Scientist: The surface this antibody Fv covers on its target, an ABM domain-containing protein, runs from a helical stretch through a loop into a strand.

Target: MSEPTILHATFTAQPGAGDRVAALVRDFAEVVRAEEGNIVFDATRLVDDPDRFFVYEVYCDEAAFQAHIAAPAGVPFNAALQELIVEPSSQLTFLRRL

Starting design: VH: EVQLVESGGGLVQPGGSLRLSCAASGFDFEYSSMNWVRQAPGKGLEWVSWISGKGSKIYYADSVKGRFTISRDNAKNSLSLQMNSLRDEDTAVYYCARSIVFGGPGENFVWGQGTTVTVSS VL: DIQMTQSPSSVSASVGDRVTITCRASQGISIYLAWYQQKPGKAPKFLIYAASILASGVPSRFSGSGSGTDFTLTISSLQPEDFATYYCLQVYSFPLTFGGGTKVEIK

In silico complex, binder last:
């Protein structure tokens, strides 16, 4: 049985862009959750620094994650996100279940 | 079919100026961040500048800050690099390069053929 | 700024050889590393992104691995068209920085 792909994505809104980033990610989360292979897409922002975002993601296997990366809806989302954040792109960190 | 065509290179004296252009076709230009990358004769690749798809975010290498200006015209699908106060060390082939942003480490470059800038007395 | 150190600077190899190129970052960059191939007089060609994912159309003899600071590009069985210079690029933070390149030459 294939192992799930688990990661978090982090990014930091530029000053004044926090609520715009939140809205953008909220809308994209609905699109991602509709993907057949997505199990979790939980978008959050830090309480003590609401310009900092944390998204917990789980895909049923690596093929599902690759399909997510290749999905056309990601293009306009990531282009819009890139304009509003400090980093070049969202920052992915892959995780192992304990 | 993605195409990137650079132009505007040439011979220029130190202290002079040149404007490079890159004509883009075959993709949604406004959704792609763009780069200039250069390669001096016999040397490796050096990243020069980056501009976001809408142009709201711009970065430069320290070696060119204050002298070079990246810009884009999304109505014309064109990228530009205004190079002022040129120095001998700016001699290189200049490539424009498209990147597609995935959610994460997916910056990847599709390159044009390059245009040559020679800064020489 | 993040320095990218590539090694070796050059390697002489024969068709069919396994070739390994390494790239080391001066600080952690997670999997934010790409590999490019460049032949003389040509623009670089995109090979690998996210440290290990092959670009479309890239032969399966190419593979990438690594995370954090240490990365490897491997060509499992060198072909005549693979004689070129290879560059890594970190895309974790600005300024974006290339490694110094590794020239793979025919023996």
């Amino acid at each position: 049985m294939s192992e799930p792909t688990i990661l978090h994505a982090t990014f930091t809104a530029q000053p004044g862009a926090g609520d715009r980033v939140a809205a953008l990610v909220r809308d994209f989360a609905e699109v991602v959750r509709a993907e057949e292979g997505n199990i979790v897409f939980d978008a959050t922002r830090l309480v003590d620094d609401p310009d900092r975002f944390f998204v917990y993601e789980v895909y049923c296997d690596e093929a599902a994650f690759q399909a997510h990366i290749a999905a056309p809806a990601g293009v306009p989302f990531n282009a819009a996100l890139q304009e509003l954040i400090v980093e070049p792109s969202s920052q992915l960190t892959f995780l192992r279940r304990l | 079919e993605v195409q990137l065509v650079e132009s505007g290179g040439g011979l220029v004296q130190p202290g002079g100026s040149l404007r490079l252009s890159c004509a883009a076709s075959g993709f949604d230009f406004e959704y792609s961040s763009m780069n200039w990358v250069r390669q001096a004769p016999g040397k490796g690749l050096e990243w020069v500048s980056w501009i976001s798809g809408k142009g709201s975010k711009i970065y430069y290498a320290d070696s060119v800050k204050g002298r070079f200006t990246i810009s884009r015209d999304n109505a014309k699908n064109s990228l530009s690099l205004q190079m002022n106060s040129l120095r001998d060390e700016d001699t290189a082939v200049y490539y424009c390069a498209r990147s597609i942003v995935f959610g994460g480490p997916g910056e990847n470059f599709v390159w044009g053929q390059g245009t040559t800038v020679t800064v020489s007395s | 700024d993040i320095q990218m150190t590539q090694s070796p600077s050059s390697v002489s190899a024969s068709v069919g050889d396994r070739v390994t190129i390494t790239c080391r970052a001066s600080q952690g960059i997670s999997i934010y590393l790409a590999w490019y191939q460049q032949k003389p007089g040509k623009a670089p060609k995109f090979l690998i992104y996210a440290a290990s994912i092959l670009a479309s159309g890239v032969p399966s003899r190419f593979s990438g691995s690594g995370s954090g600071t240490d990365f490897t590009l491997t060509i499992s069985s060198l072909q005549p068209e693979d004689f070129a210079t290879y560059y890594c690029l970190q895309v974790y933070s600005f300024p974006l920085t290339f490694g110094g390149g590794t020239k793979v030459e025919i023996k």

How should I read the outcomes?

Colleague: Structures and outcomes alike are computed predictions, not laboratory results. Numbering is sequential along each chain. Antibody residues are marked heavy or light; all others are the target's.

Scientist: Does changing heavy lysine 57 to arginine and light phenylalanine 94 to tryptophan weaken or strengthen the starting grip?

Colleague: It strengthens the predicted grip, making this the current lead, on which the next step builds. Light Trp94 still rests against Pro88 and adds a hydrogen bond to the Val86 backbone, which phenylalanine's ring cannot offer. Heavy Arg57 trades bonds to the target backbone for packing against Gln14 and Glu83. Neither replacement can take sole credit.

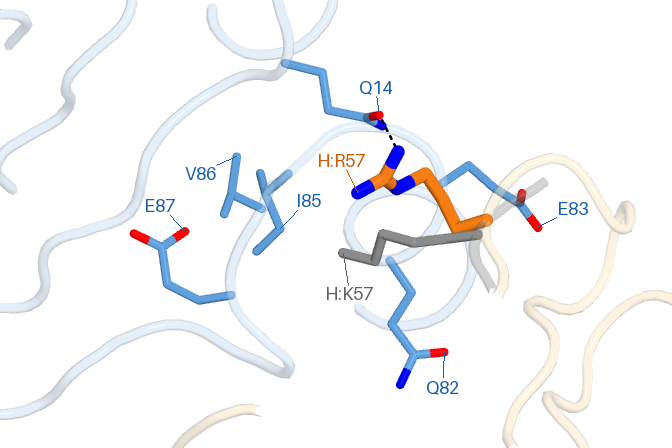
Heavy lysine 57 (gray) to arginine (orange), with target Gln14, Gln82 and Glu83 in blue. Throughout, dashed lines are the polar contacts of just the one model drawn; the description keeps to bonds found in a majority of the models.

Scientist: Are heavy glycine 53 to glutamine and heavy glycine 103 to serine likely to make the lead stickier?

Colleague: No, it is predicted to be far less sticky. Heavy Gln53 adds contact with Ala79 and heavy Ser103 remains peripheral, while heavy Ser56 loses its bond to the Glu83 backbone. Either loop may need glycine's flexibility.

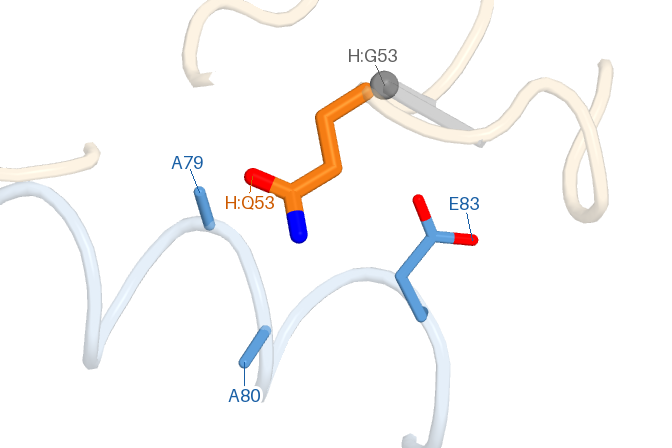
Heavy glycine 53 to glutamine, with Ala79, Ala80 and Glu83.

Scientist: Is binding worse or better with heavy arginine 57 to lysine and light tyrosine 32 to asparagine?

Colleague: Neither; predicted binding is about the same, so the lead stays. Heavy Lys57 regains bonds to the Gln82 and Ile85 backbones, while the shorter light Asn32 only grazes Ser89 through Leu92, where tyrosine packed. The effects may cancel.

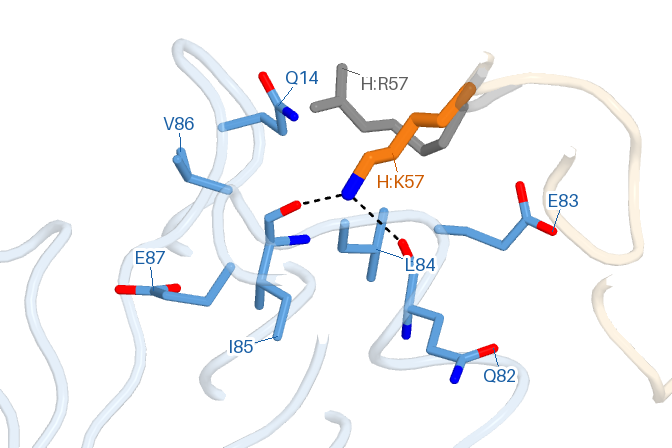
Heavy arginine 57 to lysine, with Gln14, Gln82, Glu83 and Ile85.

Scientist: What happens to the grip with heavy tyrosine 59 to asparagine, light serine 30 to valine and light isoleucine 53 to aspartate?

Colleague: The modelled grip weakens. Heavy Asn59 loses the bond to the Val86 backbone. Light Val30 touches Leu92 and Phe94 but lacks serine's hydroxyl for bonding to the Leu92 backbone. Charged light Asp53 gives up packing against Gln66 and Ile69. Any of these losses could matter.

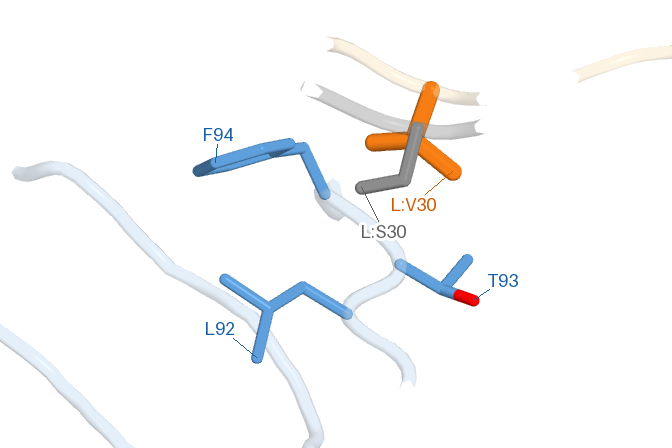
Light serine 30 to valine, with Leu92, Thr93 and Phe94.

Scientist: Would light isoleucine 31 to leucine and light serine 93 to arginine make it stickier?

Colleague: No, expect it to be less sticky. Light Arg93 gains a bond to Gln91, but light Leu31 meets only Phe94, where isoleucine also covered Phe65 and Leu92. Isoleucine's branching may fit that hydrophobic patch better.

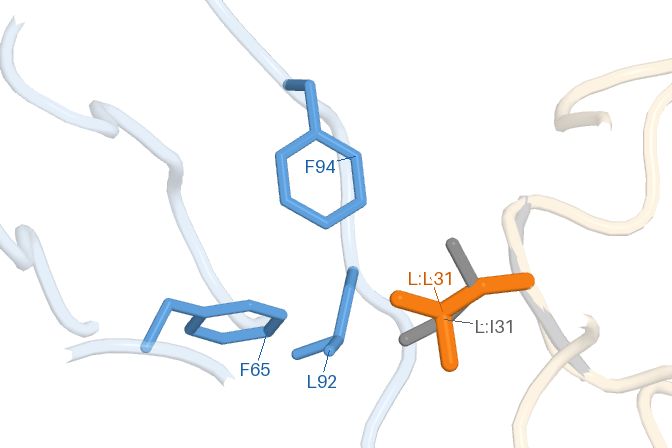
Light isoleucine 31 to leucine, with Phe65, Leu92 and Phe94.

Scientist: Is binding worse or better with heavy phenylalanine 102 to isoleucine, heavy glycine 103 to alanine and light tyrosine 49 to arginine?

Colleague: Neither; computed binding is essentially unchanged. Contact from heavy position 102 shifts from Ser89 to Ile69, which light Arg49 largely releases, and heavy Ala103 stays marginal. Neighbouring packing gains may offset a lost bond between heavy Tyr59 and Val86.

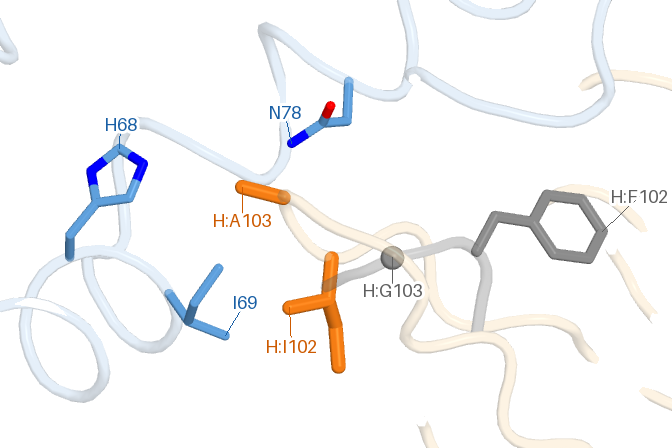
Heavy phenylalanine 102 to isoleucine and heavy glycine 103 to alanine, with His68, Ile69 and Asn78.

Scientist: Do heavy proline 105 to phenylalanine and light tyrosine 32 to valine weaken or strengthen the grip?

Colleague: Neither, the predicted grip is much the same. Heavy Phe105 exchanges proline's Val75 contact for Phe65, Ile69 and Leu92, while nonpolar light Val32 loses the bonds to Ser90. Hydrophobic packing may compensate for lost polar contacts.

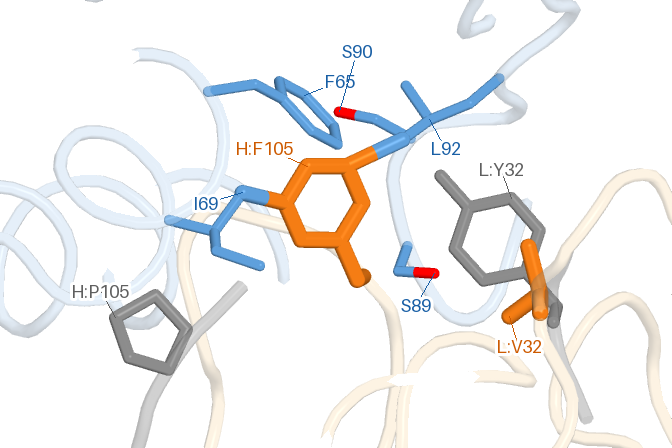
Heavy proline 105 to phenylalanine and light tyrosine 32 to valine, with Phe65, Ile69, Ser90 and Leu92.

Scientist: Are heavy isoleucine 100 to leucine, heavy valine 101 to isoleucine and heavy phenylalanine 109 to tyrosine likely to make it stickier?

Colleague: Yes, stickier in the prediction, and all three enter the current lead. Heavy Ile101 reaches Gln82 and Pro88, where valine had no lasting contact, perhaps thanks to its extra carbon. The other two make no stable target contact but could shape the loop.

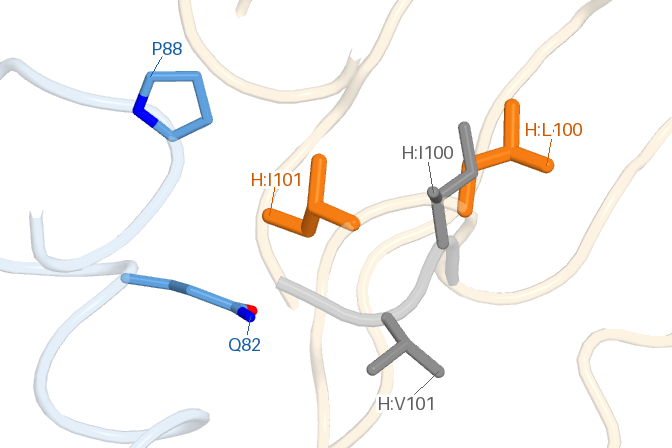
Heavy valine 101 to isoleucine and heavy isoleucine 100 to leucine, with Gln82 and Pro88.

Scientist: Is binding worse or better with light tryptophan 94 to tyrosine?

Colleague: Predicted binding is far worse. Tyrosine keeps the Pro88 contact but loses the Val86 backbone bond, and light Tyr92 loses a bond to Gln91. Tryptophan's ring NH seems placed to donate where tyrosine's hydroxyl cannot.

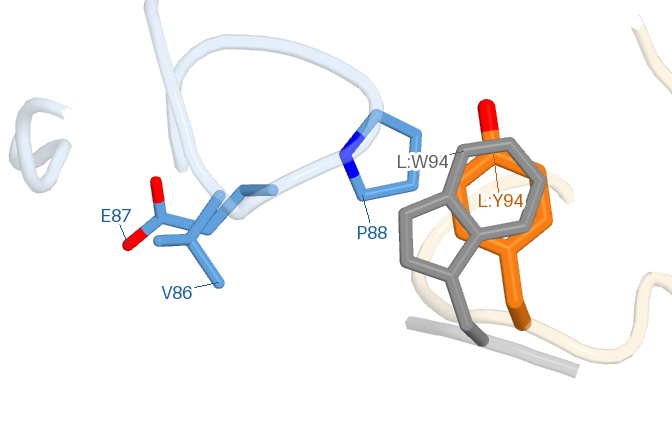
Light tryptophan 94 to tyrosine, with Val86, Glu87 and Pro88.

Scientist: Does heavy serine 33 to threonine weaken or strengthen the grip?

Colleague: It greatly weakens the modelled grip. Threonine lies against Gln82, which serine only brushed. The contacts do not explain the drop, though the added methyl might crowd the site.

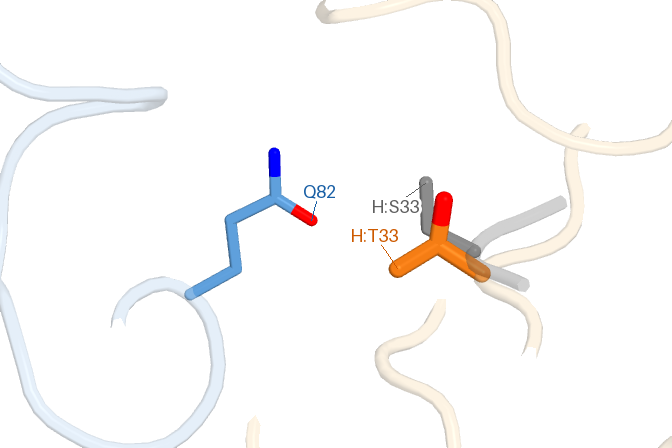
Heavy serine 33 to threonine, with Gln82.

Scientist: Would heavy tryptophan 50 to threonine and heavy serine 56 to tyrosine make it stickier?

Colleague: No, expect it to be much less sticky. Heavy Thr50 and heavy Ile101 both lose Gln82. Heavy Tyr56 packs against Glu83 and bonds through its own backbone, but serine's side-chain bond disappears. Losing the broad ring or the small hydroxyl donor could be responsible.

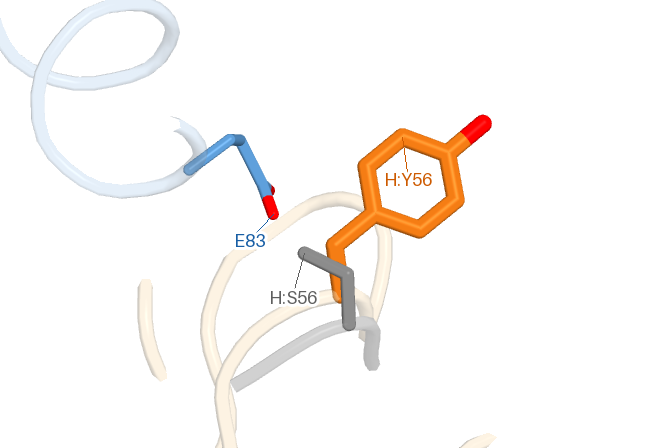
Heavy serine 56 to tyrosine, with Glu83.

Scientist: Is binding worse or better with light tyrosine 32 to glutamine?

Colleague: Better, as predicted, and this becomes the current lead. Glutamine keeps the Ser90 backbone bond and trades ring packing for bonds to Ser89 and the Leu92 backbone. It seems to combine polarity, which valine lacks, with more reach than asparagine.

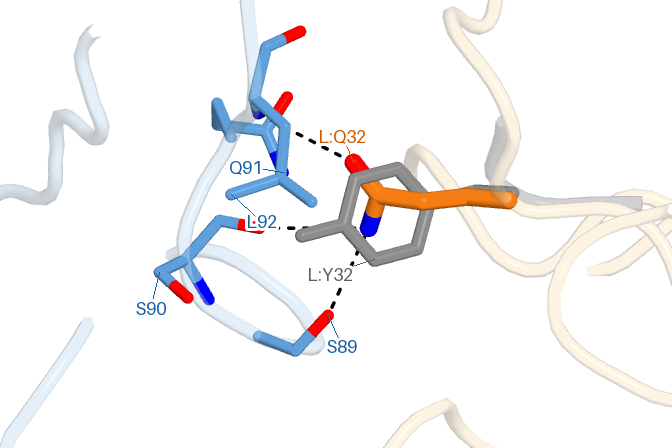
Light tyrosine 32 to glutamine, with Ser89 through Leu92.

Scientist: Do heavy tyrosine 31 to histidine and heavy glycine 55 to alanine loosen or tighten the grip?

Colleague: Neither, the computed grip is about the same, so the lead stays. Before and after, these positions only skim Ala79 and Glu83 respectively, probably leaving little to gain or lose.

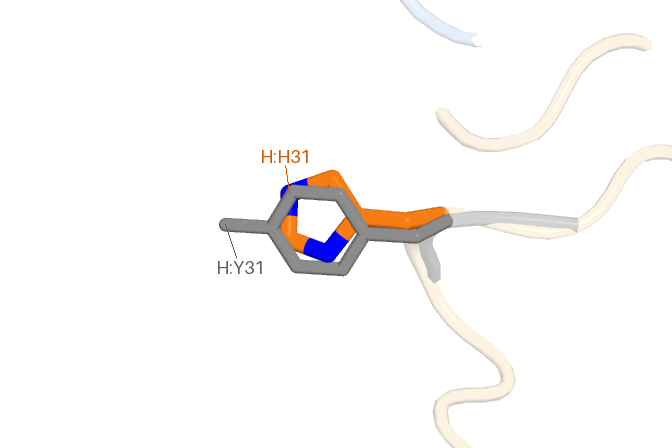
Heavy tyrosine 31 to histidine, with no target residue close enough to draw.

Scientist: Are heavy tyrosine 31 to aspartate and light tyrosine 92 to arginine likely to make it stickier?

Colleague: Yes, it is predicted to be stickier, and both join the current lead. Light Arg92 keeps packing and one of two bonds with Gln91, and adds a bond to the Leu92 backbone, plausibly suiting a long donor. Heavy Asp31 remains marginal at Ala79. Heavy Arg57 also gains bonds to the Gln82 and Val86 backbones, so the credit cannot be divided.

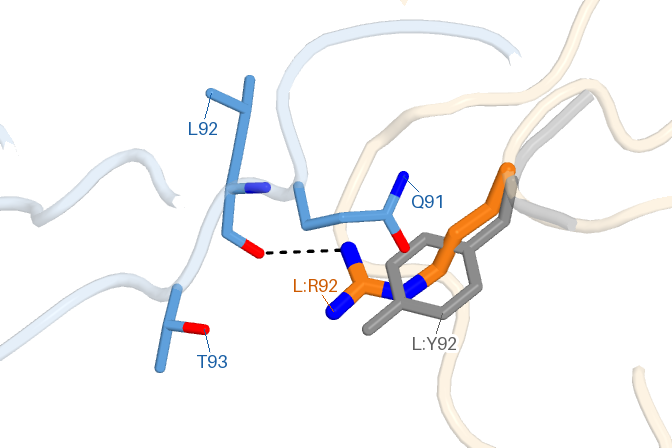
Light tyrosine 92 to arginine, with Gln91, Leu92 and Thr93.

Scientist: Is binding worse or better with heavy phenylalanine 102 to glycine, light serine 30 to arginine and light tryptophan 94 to threonine?

Colleague: Predicted binding is far worse, and the antibody's placement is too uncertain to read new contacts. Previously, heavy Phe102 covered Asn78 and Gln82, light Ser30 bonded to Leu92, and light Trp94 to Val86. This step may remove several supports at once.

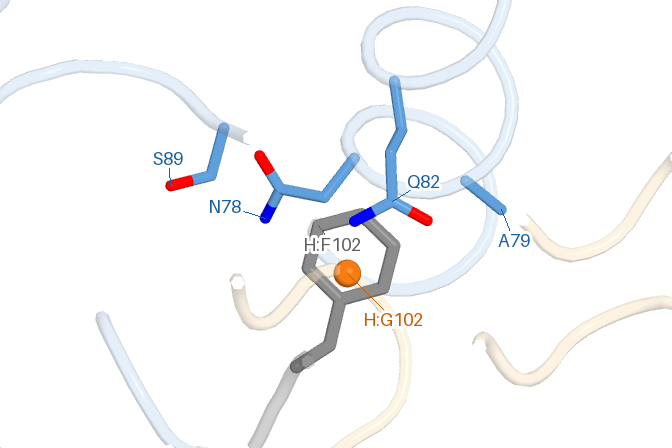
Heavy phenylalanine 102 to glycine, with Asn78, Ala79, Gln82 and Ser89.

Scientist: Which design comes out best overall?

Colleague: The current lead, with a confidently modelled interface and far better predicted binding than the start. It carries heavy Asp31, Arg57, Leu100, Ile101 and Tyr109, and light Gln32, Arg92 and Trp94.

Final design: VH: EVQLVESGGGLVQPGGSLRLSCAASGFDFEDSSMNWVRQAPGKGLEWVSWISGKGSRIYYADSVKGRFTISRDNAKNSLSLQMNSLRDEDTAVYYCARSLIFGGPGENYVWGQGTTVTVSS VL: DIQMTQSPSSVSASVGDRVTITCRASQGISIQLAWYQQKPGKAPKFLIYAASILASGVPSRFSGSGSGTDFTLTISSLQPEDFATYYCLQVRSWPLTFGGGTKVEIK

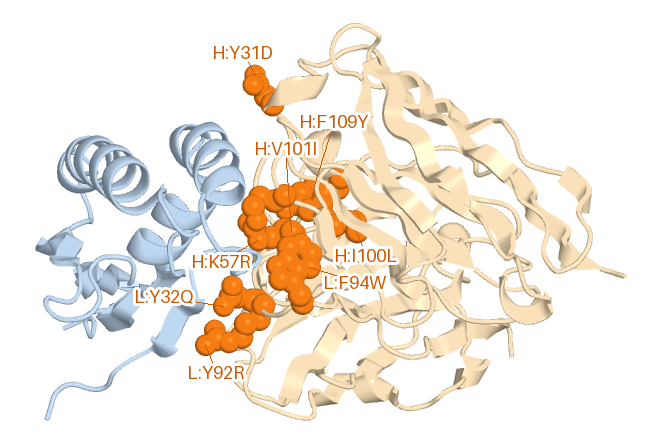
The final complex, with the target pale blue, the antibody pale orange and replaced side chains as orange spheres.

Scientist: What does this target want from a binder?

Colleague: The predictions favor hydrogen bonds to its exposed backbone from Gln82 to Leu92. Tryptophan at light 94 and glutamine at light 32 have the clearest support, joined by long donors at heavy 57 and light 92 and hydroxyls at heavy 59 and light 30. Glu83 is held by heavy Ser52, heavy Ser56 and the backbone between them. Bulky, nonpolar side chains supply the packing: heavy Trp50 and heavy Phe102 against Gln82, heavy Ile101 against Pro88, light Ile53 against Ile69, and light Ile31 against Phe65, Leu92 and Phe94.

They disfavor threonine at heavy 33 and tyrosine at light 94. Less certainly, since those replacements came in groups, they argue against enlarging heavy 53 or 56, shrinking heavy 50 or charging light 53.